# Reshaping a nanobody against a DUF4286 protein

The surface covered by this nanobody combined a helical stretch with neighbouring β-strands and the loop between them. It belonged to a DUF4286 domain-containing protein from Cyclobacteriaceae.

Target sequence: MIVYNITISVDRKIEGEFIRWMKDTYIPMVLNTGYFFDYRFLRLLNHPEEGEGVNFATQFYAETMEKMMGFENQQAHLVQEALEKRFQGEFVFFRSLLESVD

Starting nanobody (VHH): QWQLVESGGGLVQAGGSLRLSCTASGFFLGIFLMGWYRQTAGNEREWVAAILDSGRTYYADSVKGRFTISRDNAKNTVYLQMNSLKPEDTAVYYCAAVQNWVSRGSKPYRYWGQGTPVTVSS

Predicted structure:
């Protein structure tokens, strides 16, 4: 099992709008590609300092590396463009690939 | 001036073998997820194999047991050994490097070579 993890930091002023758009648009968009069978959308519970962003982890679960690489090849640029178009540089993100060790 | 250059493609009969090479210049490929992809005319590019910076390897089901990806960090080169070739393997083969980084906007996270054509005749 492969986890496509996206850690996203957004300005506190847009947190509510970001959460709604992620839940209503981004996450359905990614799931509808058919490459992932589940997701988690999580807020980091750290106490941010004044002026710091709010951090989220969005995790998409793929059964195989073939599914994950299929998404990277076919769809990842489109969903990334949608995120950037909506929030226009009001976020910082980091992507990582995780493999289950269970 | 970052470049990936594929080589080793050509014409081969079914059941034959080819070894593709992909050499990086301007960057060290050993810290990337390196992949081989292939594309037939009129179709989207498809993933074939990957090698992680850890050395772990992954293959598409269509090539498992026939193809082997490997890396030589000293030569800054990734290889695809293709055995038991079939006419269905006929394609242009591309090497790619996939990068993770922190960004406030869109940046290329994949670098491509120009491709090397492989033709498998029956």
């Amino acid at each position: 099992m492969i986890v496509y993890n996206i850690t996203i930091s957004v300005d506190r002023k847009i947190e509510g709008e970001f959460i709604r758009w992620m839940k209503d648009t981004y996450i359905p968009m990614v799931l509808n590609t058919g490459y992932f069978f589940d997701y988690r959308f999580l807020r980091l519970l750290n106490h941010p300092e004044e002026g710091e962003g709010v951090n989220f982890a969005t995790q998409f679960y793929a059964e195989t590396m073939e599914k994950m690489m299929g998404f990277e090849n076919q769809q990842a640029h489109l969903v990334q463009e949608a995120l950037e178009k909506r929030f226009q540089g009001e976020f910082v993100f980091f992507r990582s690939l995780l493999e289950s060790v269970d | 001036q970052w470049q990936l250059v594929e080589s080793g493609g050509g014409l081969v009969q079914a059941g034959g073998s080819l070894r593709l090479s992909c050499t990086a210049s301007g960057f060290f490929l050993g810290i990337f997820l390196m992949g081989w992809y292939r594309q037939t005319a009129g179709n989207e590019r498809e993933w074939v194999a990957a090698i992680l910076d850890s050395g772990r390897t992954y293959y598409a089901d269509s090539v498992k047991g026939r193809f082997t990806i490997s890396r030589d960090n000293a030569k800054n080169t990734v290889y695809l050994q293709m055995n038991s070739l079939k006419p269905e393997d006929t394609a242009v083969y591309y090497c790619a490097a996939v990068q993770n980084w922190v960004s406030r906007g869109s940046k290329p996270y994949r670098y491509w070579g120009q491709g090397t054509p492989v033709t498998v005749s029956s």

Binding was never measured; all structures and outcomes here were computed predictions. Residues are numbered sequentially along each chain, without an antibody numbering scheme.

Each candidate carried replacements in the binder and was compared with the best design so far. At first that was the starting nanobody, which could not be placed reliably on the target.

## L33N + S106G

In the L33N + S106G candidate, the binder's predicted hold was essentially unchanged. N33 in CDR1 only grazed target L97, as G106 in CDR3 did target E84. The starting design stayed.

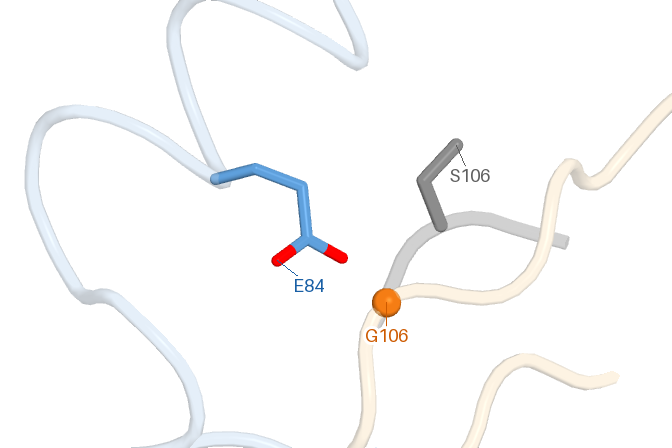
S106G near target E84, with the old side chain gray, the new one orange and target residues blue. The close-ups each come from a single predicted structure, whose polar contacts are dashed; only those that persist from model to model count as bonds in the text.

## G105N

For G105N, binding probably remained much the same. Adding a polar side chain to CDR3 left the binder's placement uncertain, and it was not kept.

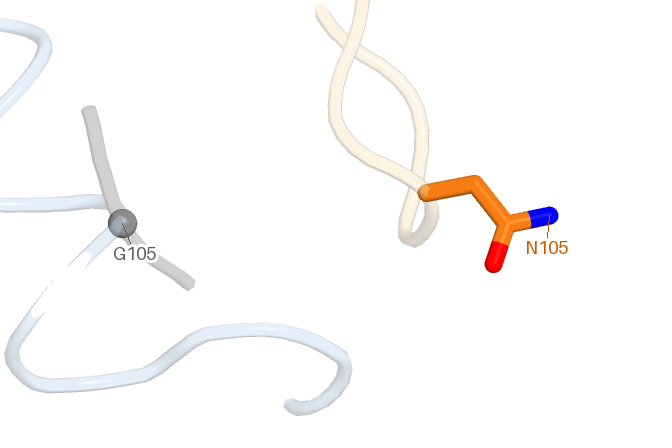
G105N, with the old binder laid onto the new pose and no target residue close enough to draw.

## G105K

Relative to the best design so far, G105K made the modelled interaction neither stronger nor weaker. A long, positive side chain also failed to settle the binder and was dropped.

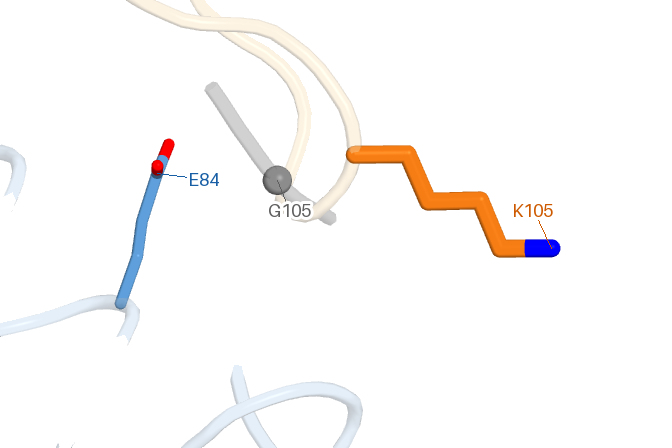
G105K with target E84.

## F32L

What F32L did to predicted binding was strengthen it greatly. The previously unplaced binder now rested L32, in CDR1, against target strand residues R95, S96 and L97. Leucine probably fitted a spot that suited a rigid aromatic ring poorly. This became the best design so far.

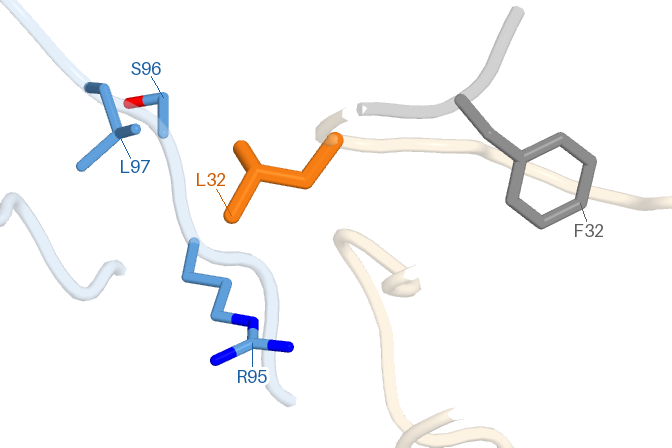
F32L with target R95, S96 and L97, the old binder laid onto the new pose.

## Q99G + R104K

With Q99G + R104K, computed affinity roughly matched the best design so far. Binder position 99 kept its hydrogen bond to target R95, a backbone bond that needs no side chain. K104 lay against target G89, F91 and V92, where arginine had only brushed V92, and binder N100 gained contact with target R95. The extra contacts brought no clear benefit, and neither replacement was kept.

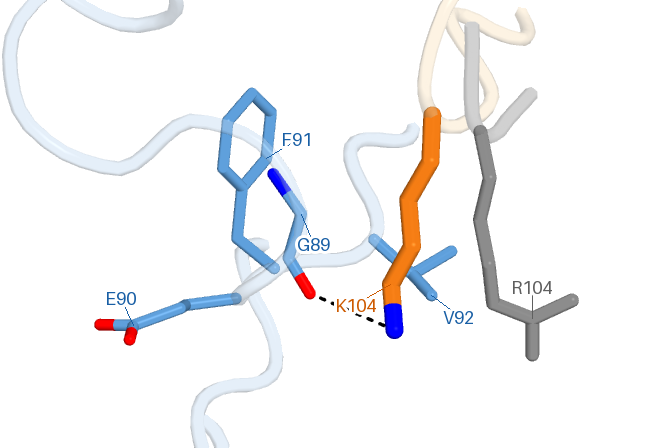
R104K with target G89, E90, F91 and V92.

## L32Y + R56Y

The L32Y + R56Y candidate was predicted to be a weaker binder. Y32 lost leucine's packing on the target strand, and Y56 in CDR2 lost arginine's salt bridge to target E99. Either loss could explain the decline, and the pair was discarded.

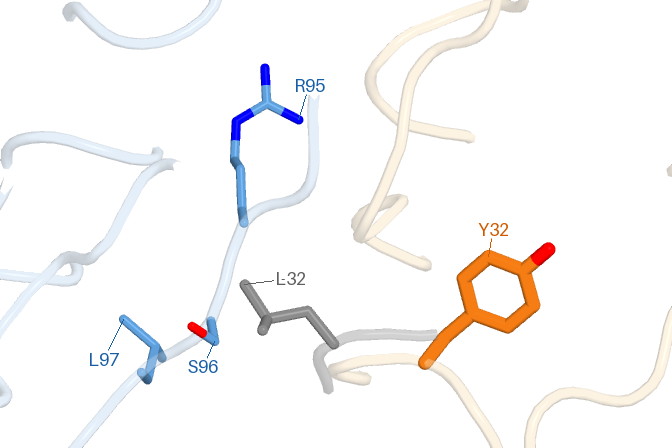
L32Y with target R95, S96 and L97.

## L33F + K107G

In the L33F + K107G candidate, the modelled hold on the target was stronger. L33 had touched target M69, while the larger F33 also reached E72 along the helix. Binder position 107 made no lasting contact before or after, so the ring was the likelier contributor, although glycine may have altered CDR3. Both were carried forward.

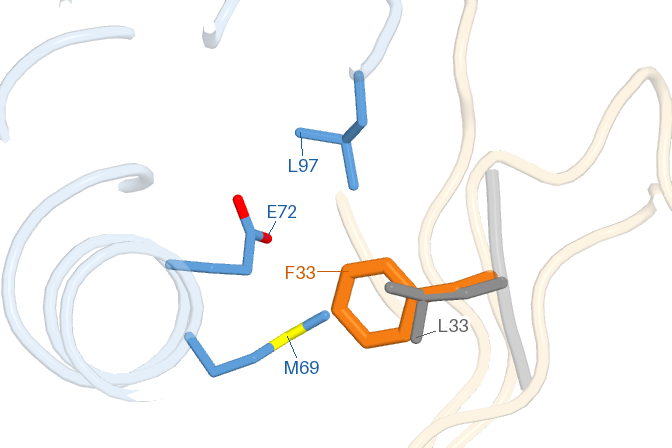
L33F with target M69, E72 and L97.

## V98S + R104K

For V98S + R104K, binding probably persisted about unchanged. Serine traded valine's packing on target E72 for hydrogen bonds to E72 and R95, perhaps an even exchange, since burying polar groups costs their bonds to water. K104 met target G89, whereas arginine had skimmed V92. Neither was adopted.

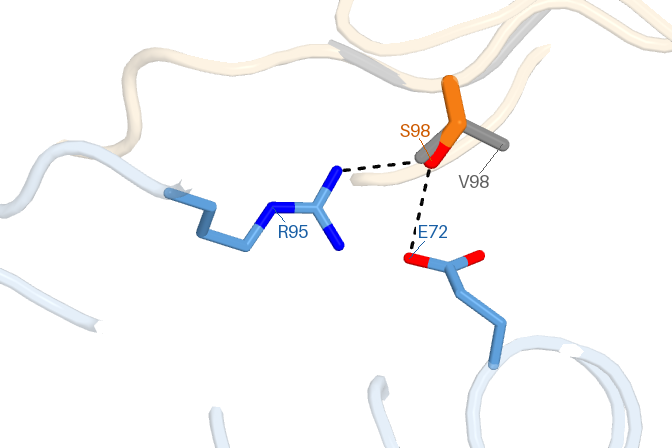
V98S with target E72 and R95.

## L32W + A50Y

Relative to the best design so far, L32W + A50Y made the predicted interaction far weaker. L32 had sat on the target strand and A50, in CDR2, had grazed target M69; afterwards the binder had no reliable placement. Crowding by either large ring was plausible, and both were rejected.

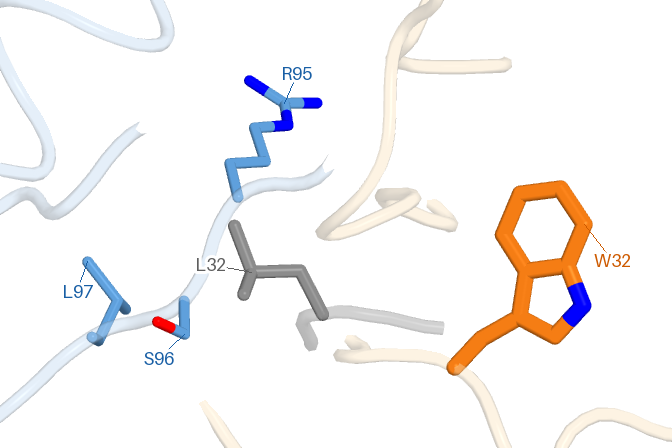
L32W with target R95, S96 and L97, the candidate laid onto the earlier design's pose.

## A50L + Y109F

What A50L + Y109F did to modelled binding was leave it about as it was. L50 reached target M65 and M69, good partners for a nonpolar side chain. F109, lacking tyrosine's hydroxyl, lost hydrogen bonds to target Y4 and R95 and contact with H77, while binder V98 and R110 lost contacts with target E72. Gains and losses may have cancelled, and the pair was set aside.

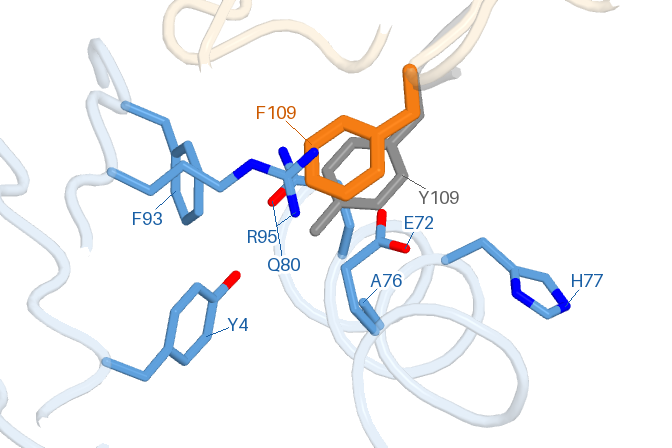
Y109F with target Y4, E72, A76, H77, Q80, F93 and R95.

## W101V

With W101V, predicted affinity stayed level with the best design so far. Tryptophan had covered target V92 and F94, and valine touched only F94. The large ring therefore seemed dispensable, though valine was not adopted.

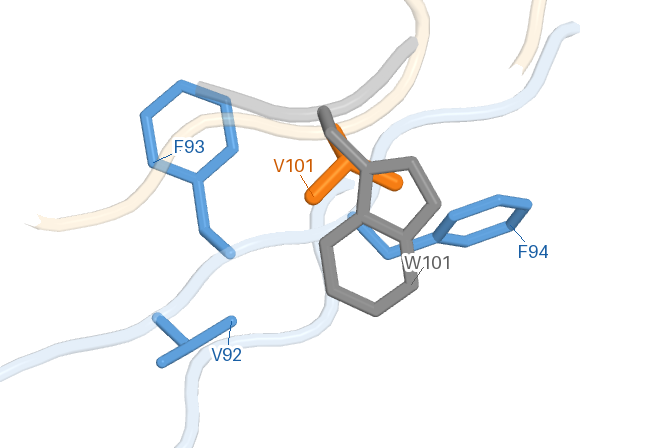
W101V with target V92, F93 and F94.

## F33N + Y109F

The F33N + Y109F candidate was a far weaker binder in the prediction. Small, polar N33 let go of target M69 and E72, neighbouring L32 came off the target strand, and F109 touched only target R95. Because Y109F had been tolerated alongside A50L, F33N was the likelier cause. Neither was kept.

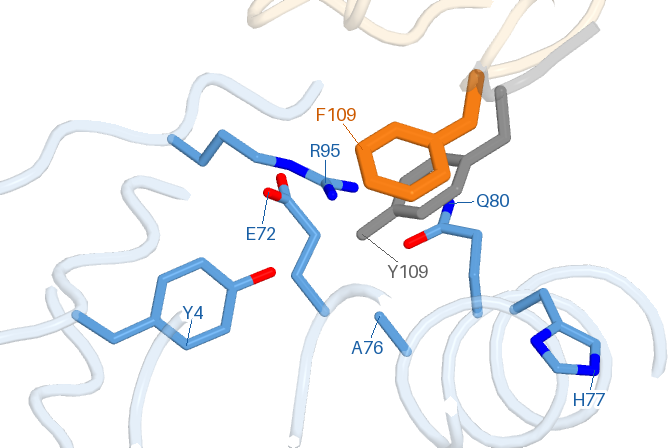
Y109F with target Y4, E72, A76, H77, Q80 and R95.

## L32F + F33L

In the L32F + F33L candidate, the computed hold was far weaker. With the starting CDR1 restored, F32 made no stable contact, and L33 retained target M69 but lost E72. The reversal was discarded, and it suggested that binder G107 could not sustain the interface alone.

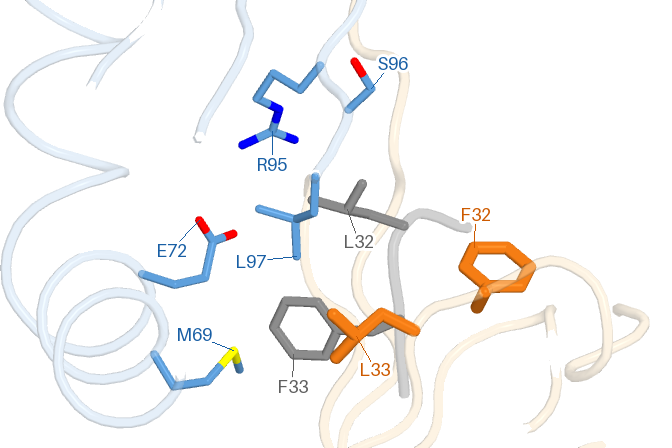
L32F + F33L with target M69, E72, R95, S96 and L97.

## Q99E

For Q99E, predicted binding stayed much the same. The backbone hydrogen bond to target R95 survived, but the new negative charge formed no salt bridge with that arginine. Glutamine remained.

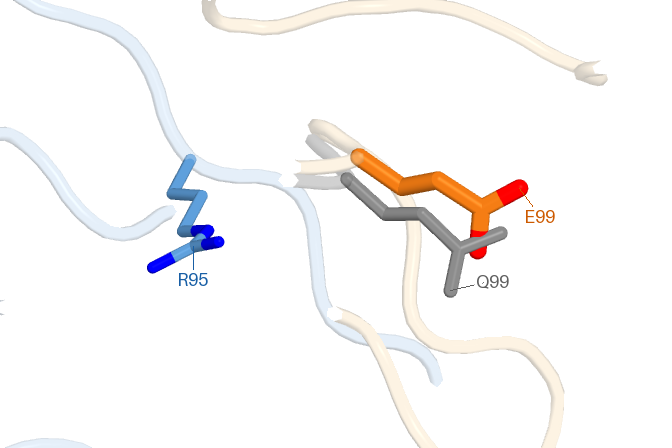
Q99E with target R95.

## L32I + F33K

Compared with the best design so far, L32I + F33K made the modelled interaction far weaker. CDR1 had bridged the target's strand and helix, but now the binder could not be placed with confidence. Isoleucine's branching near the backbone or lysine's charge beside target M69 might have been responsible. Both were dropped.

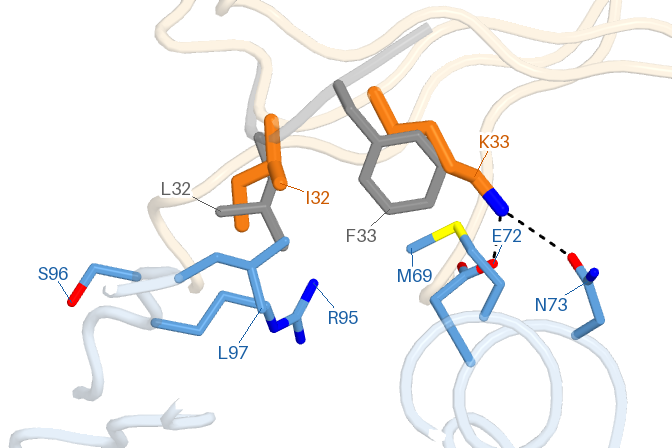
L32I + F33K with target M69, E72, N73, R95, S96 and L97.

## Q99L + W101T

The predicted effect of Q99L + W101T was to strengthen binding. L99 kept the backbone bond to target R95. T101 gave up target V92 but still touched F94 and hydrogen-bonded to the backbone of F93. Binder N100 gained packing on target R95, while binder V102 lost its backbone bond to target F93. Threonine's hydroxyl may have offered what the similarly sized valine could not, but neither replacement was tested alone. Both were carried forward.

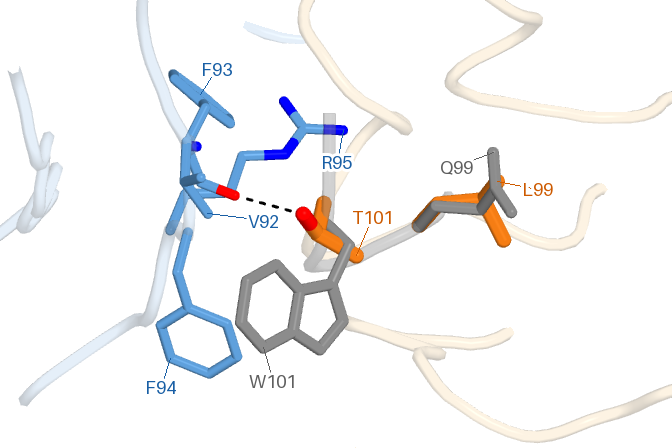
Q99L + W101T with target V92, F93, F94 and R95.

## Y58L + N100V

With Y58L + N100V, expected affinity fell sharply. L58 in CDR2 kept target M65 and added M69, but lost tyrosine's hydrogen bond to E99. V100 kept its backbone bond to target R95 but stopped packing against it, and binder T101 lost its contacts. New backbone bonds from CDR3 to target F91 and F93 apparently did not compensate, and the pair was rejected.

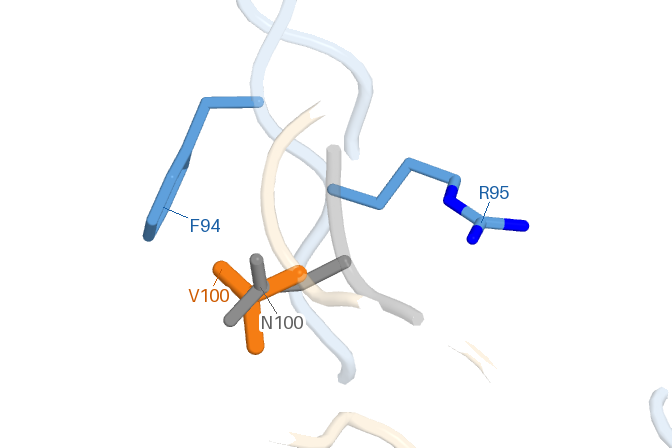
N100V with target F94 and R95.

## L52V + N100F

The L52V + N100F candidate was modelled as a weaker binder. V52 lost only a glancing contact with target L97, F100 preserved asparagine's contacts with target F94 and R95, and binder Y58 gained packing on target E99. These contacts did not explain the decline. Neither replacement was kept.

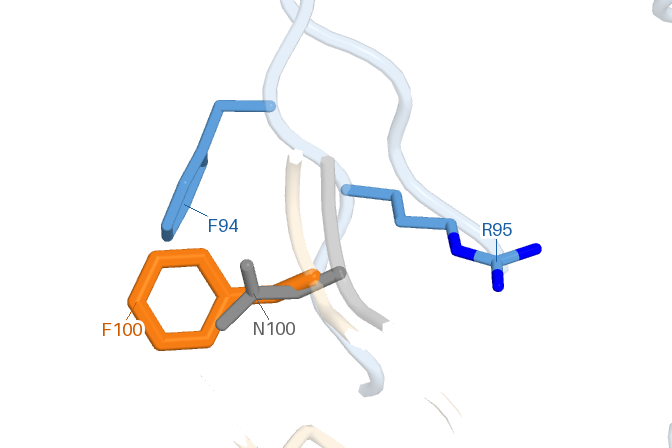
N100F with target F94 and R95.

## Y109N + R110Y

In the Y109N + R110Y candidate, the predicted hold was weaker. N109 exchanged tyrosine's contacts with target H77 for a backbone bond to R95. Y110 lay on target H77 but lost arginine's salt bridge to E72 and its bonds to the backbone of E72 and N73. Binder R45 gained a bond to target N73, while binder D61, N100 and T101 lost contacts. Losing the charge pair plausibly contributed, and both replacements were discarded.

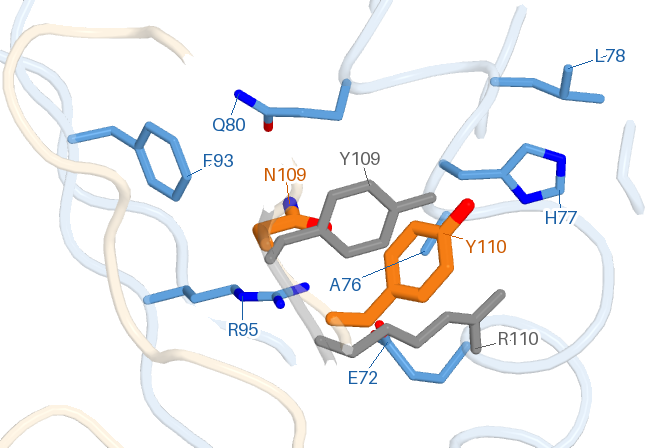
Y109N + R110Y with target E72, A76, H77, L78, Q80, F93 and R95.

## What this target wants from a binder

The best design overall carried F32L + L33F + Q99L + W101T + K107G. It had a confidently modelled interface and was predicted to bind far better than the start.

Final sequence: QWQLVESGGGLVQAGGSLRLSCTASGFFLGILFMGWYRQTAGNEREWVAAILDSGRTYYADSVKGRFTISRDNAKNTVYLQMNSLKPEDTAVYYCAAVLNTVSRGSGPYRYWGQGTPVTVSS

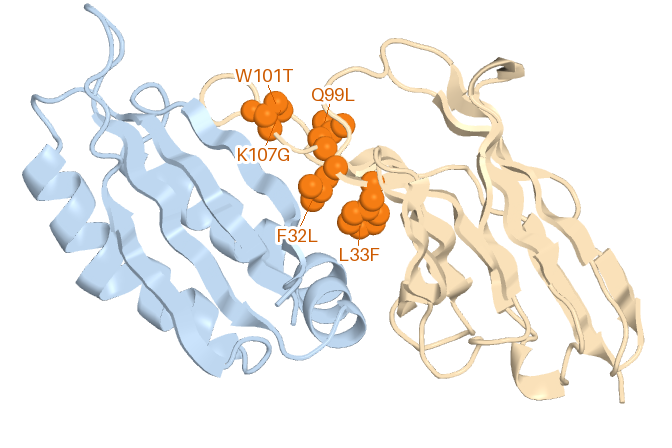
The final complex, with the target pale blue, the binder pale orange and side chains that differ from the start as orange spheres.

The predictions favored a hydrophobic pair in CDR1: leucine at 32 against target R95, S96 and L97, and phenylalanine at 33 against target M69 and E72. Only the leucine's benefit was isolated. In CDR3 they favored backbone bonds from positions 99 and 100 to target R95, with asparagine at 100 and a small, hydrogen-bonding threonine at 101. Position 99 tolerated varied side chains.

Around this core, the favored design kept binder R56 and Y58 as polar partners for target E99, binder R110 for target E72, and binder Y109 against target H77. Framework residues Y37 and W47 covered more of the target's helical surface.

The predictions argued against aromatic rings at binder position 32, asparagine or lysine at 33, and removing the partners of target E72 and E99, although most of that evidence came from paired replacements. Extra contacts alone were no guarantee of better predicted binding.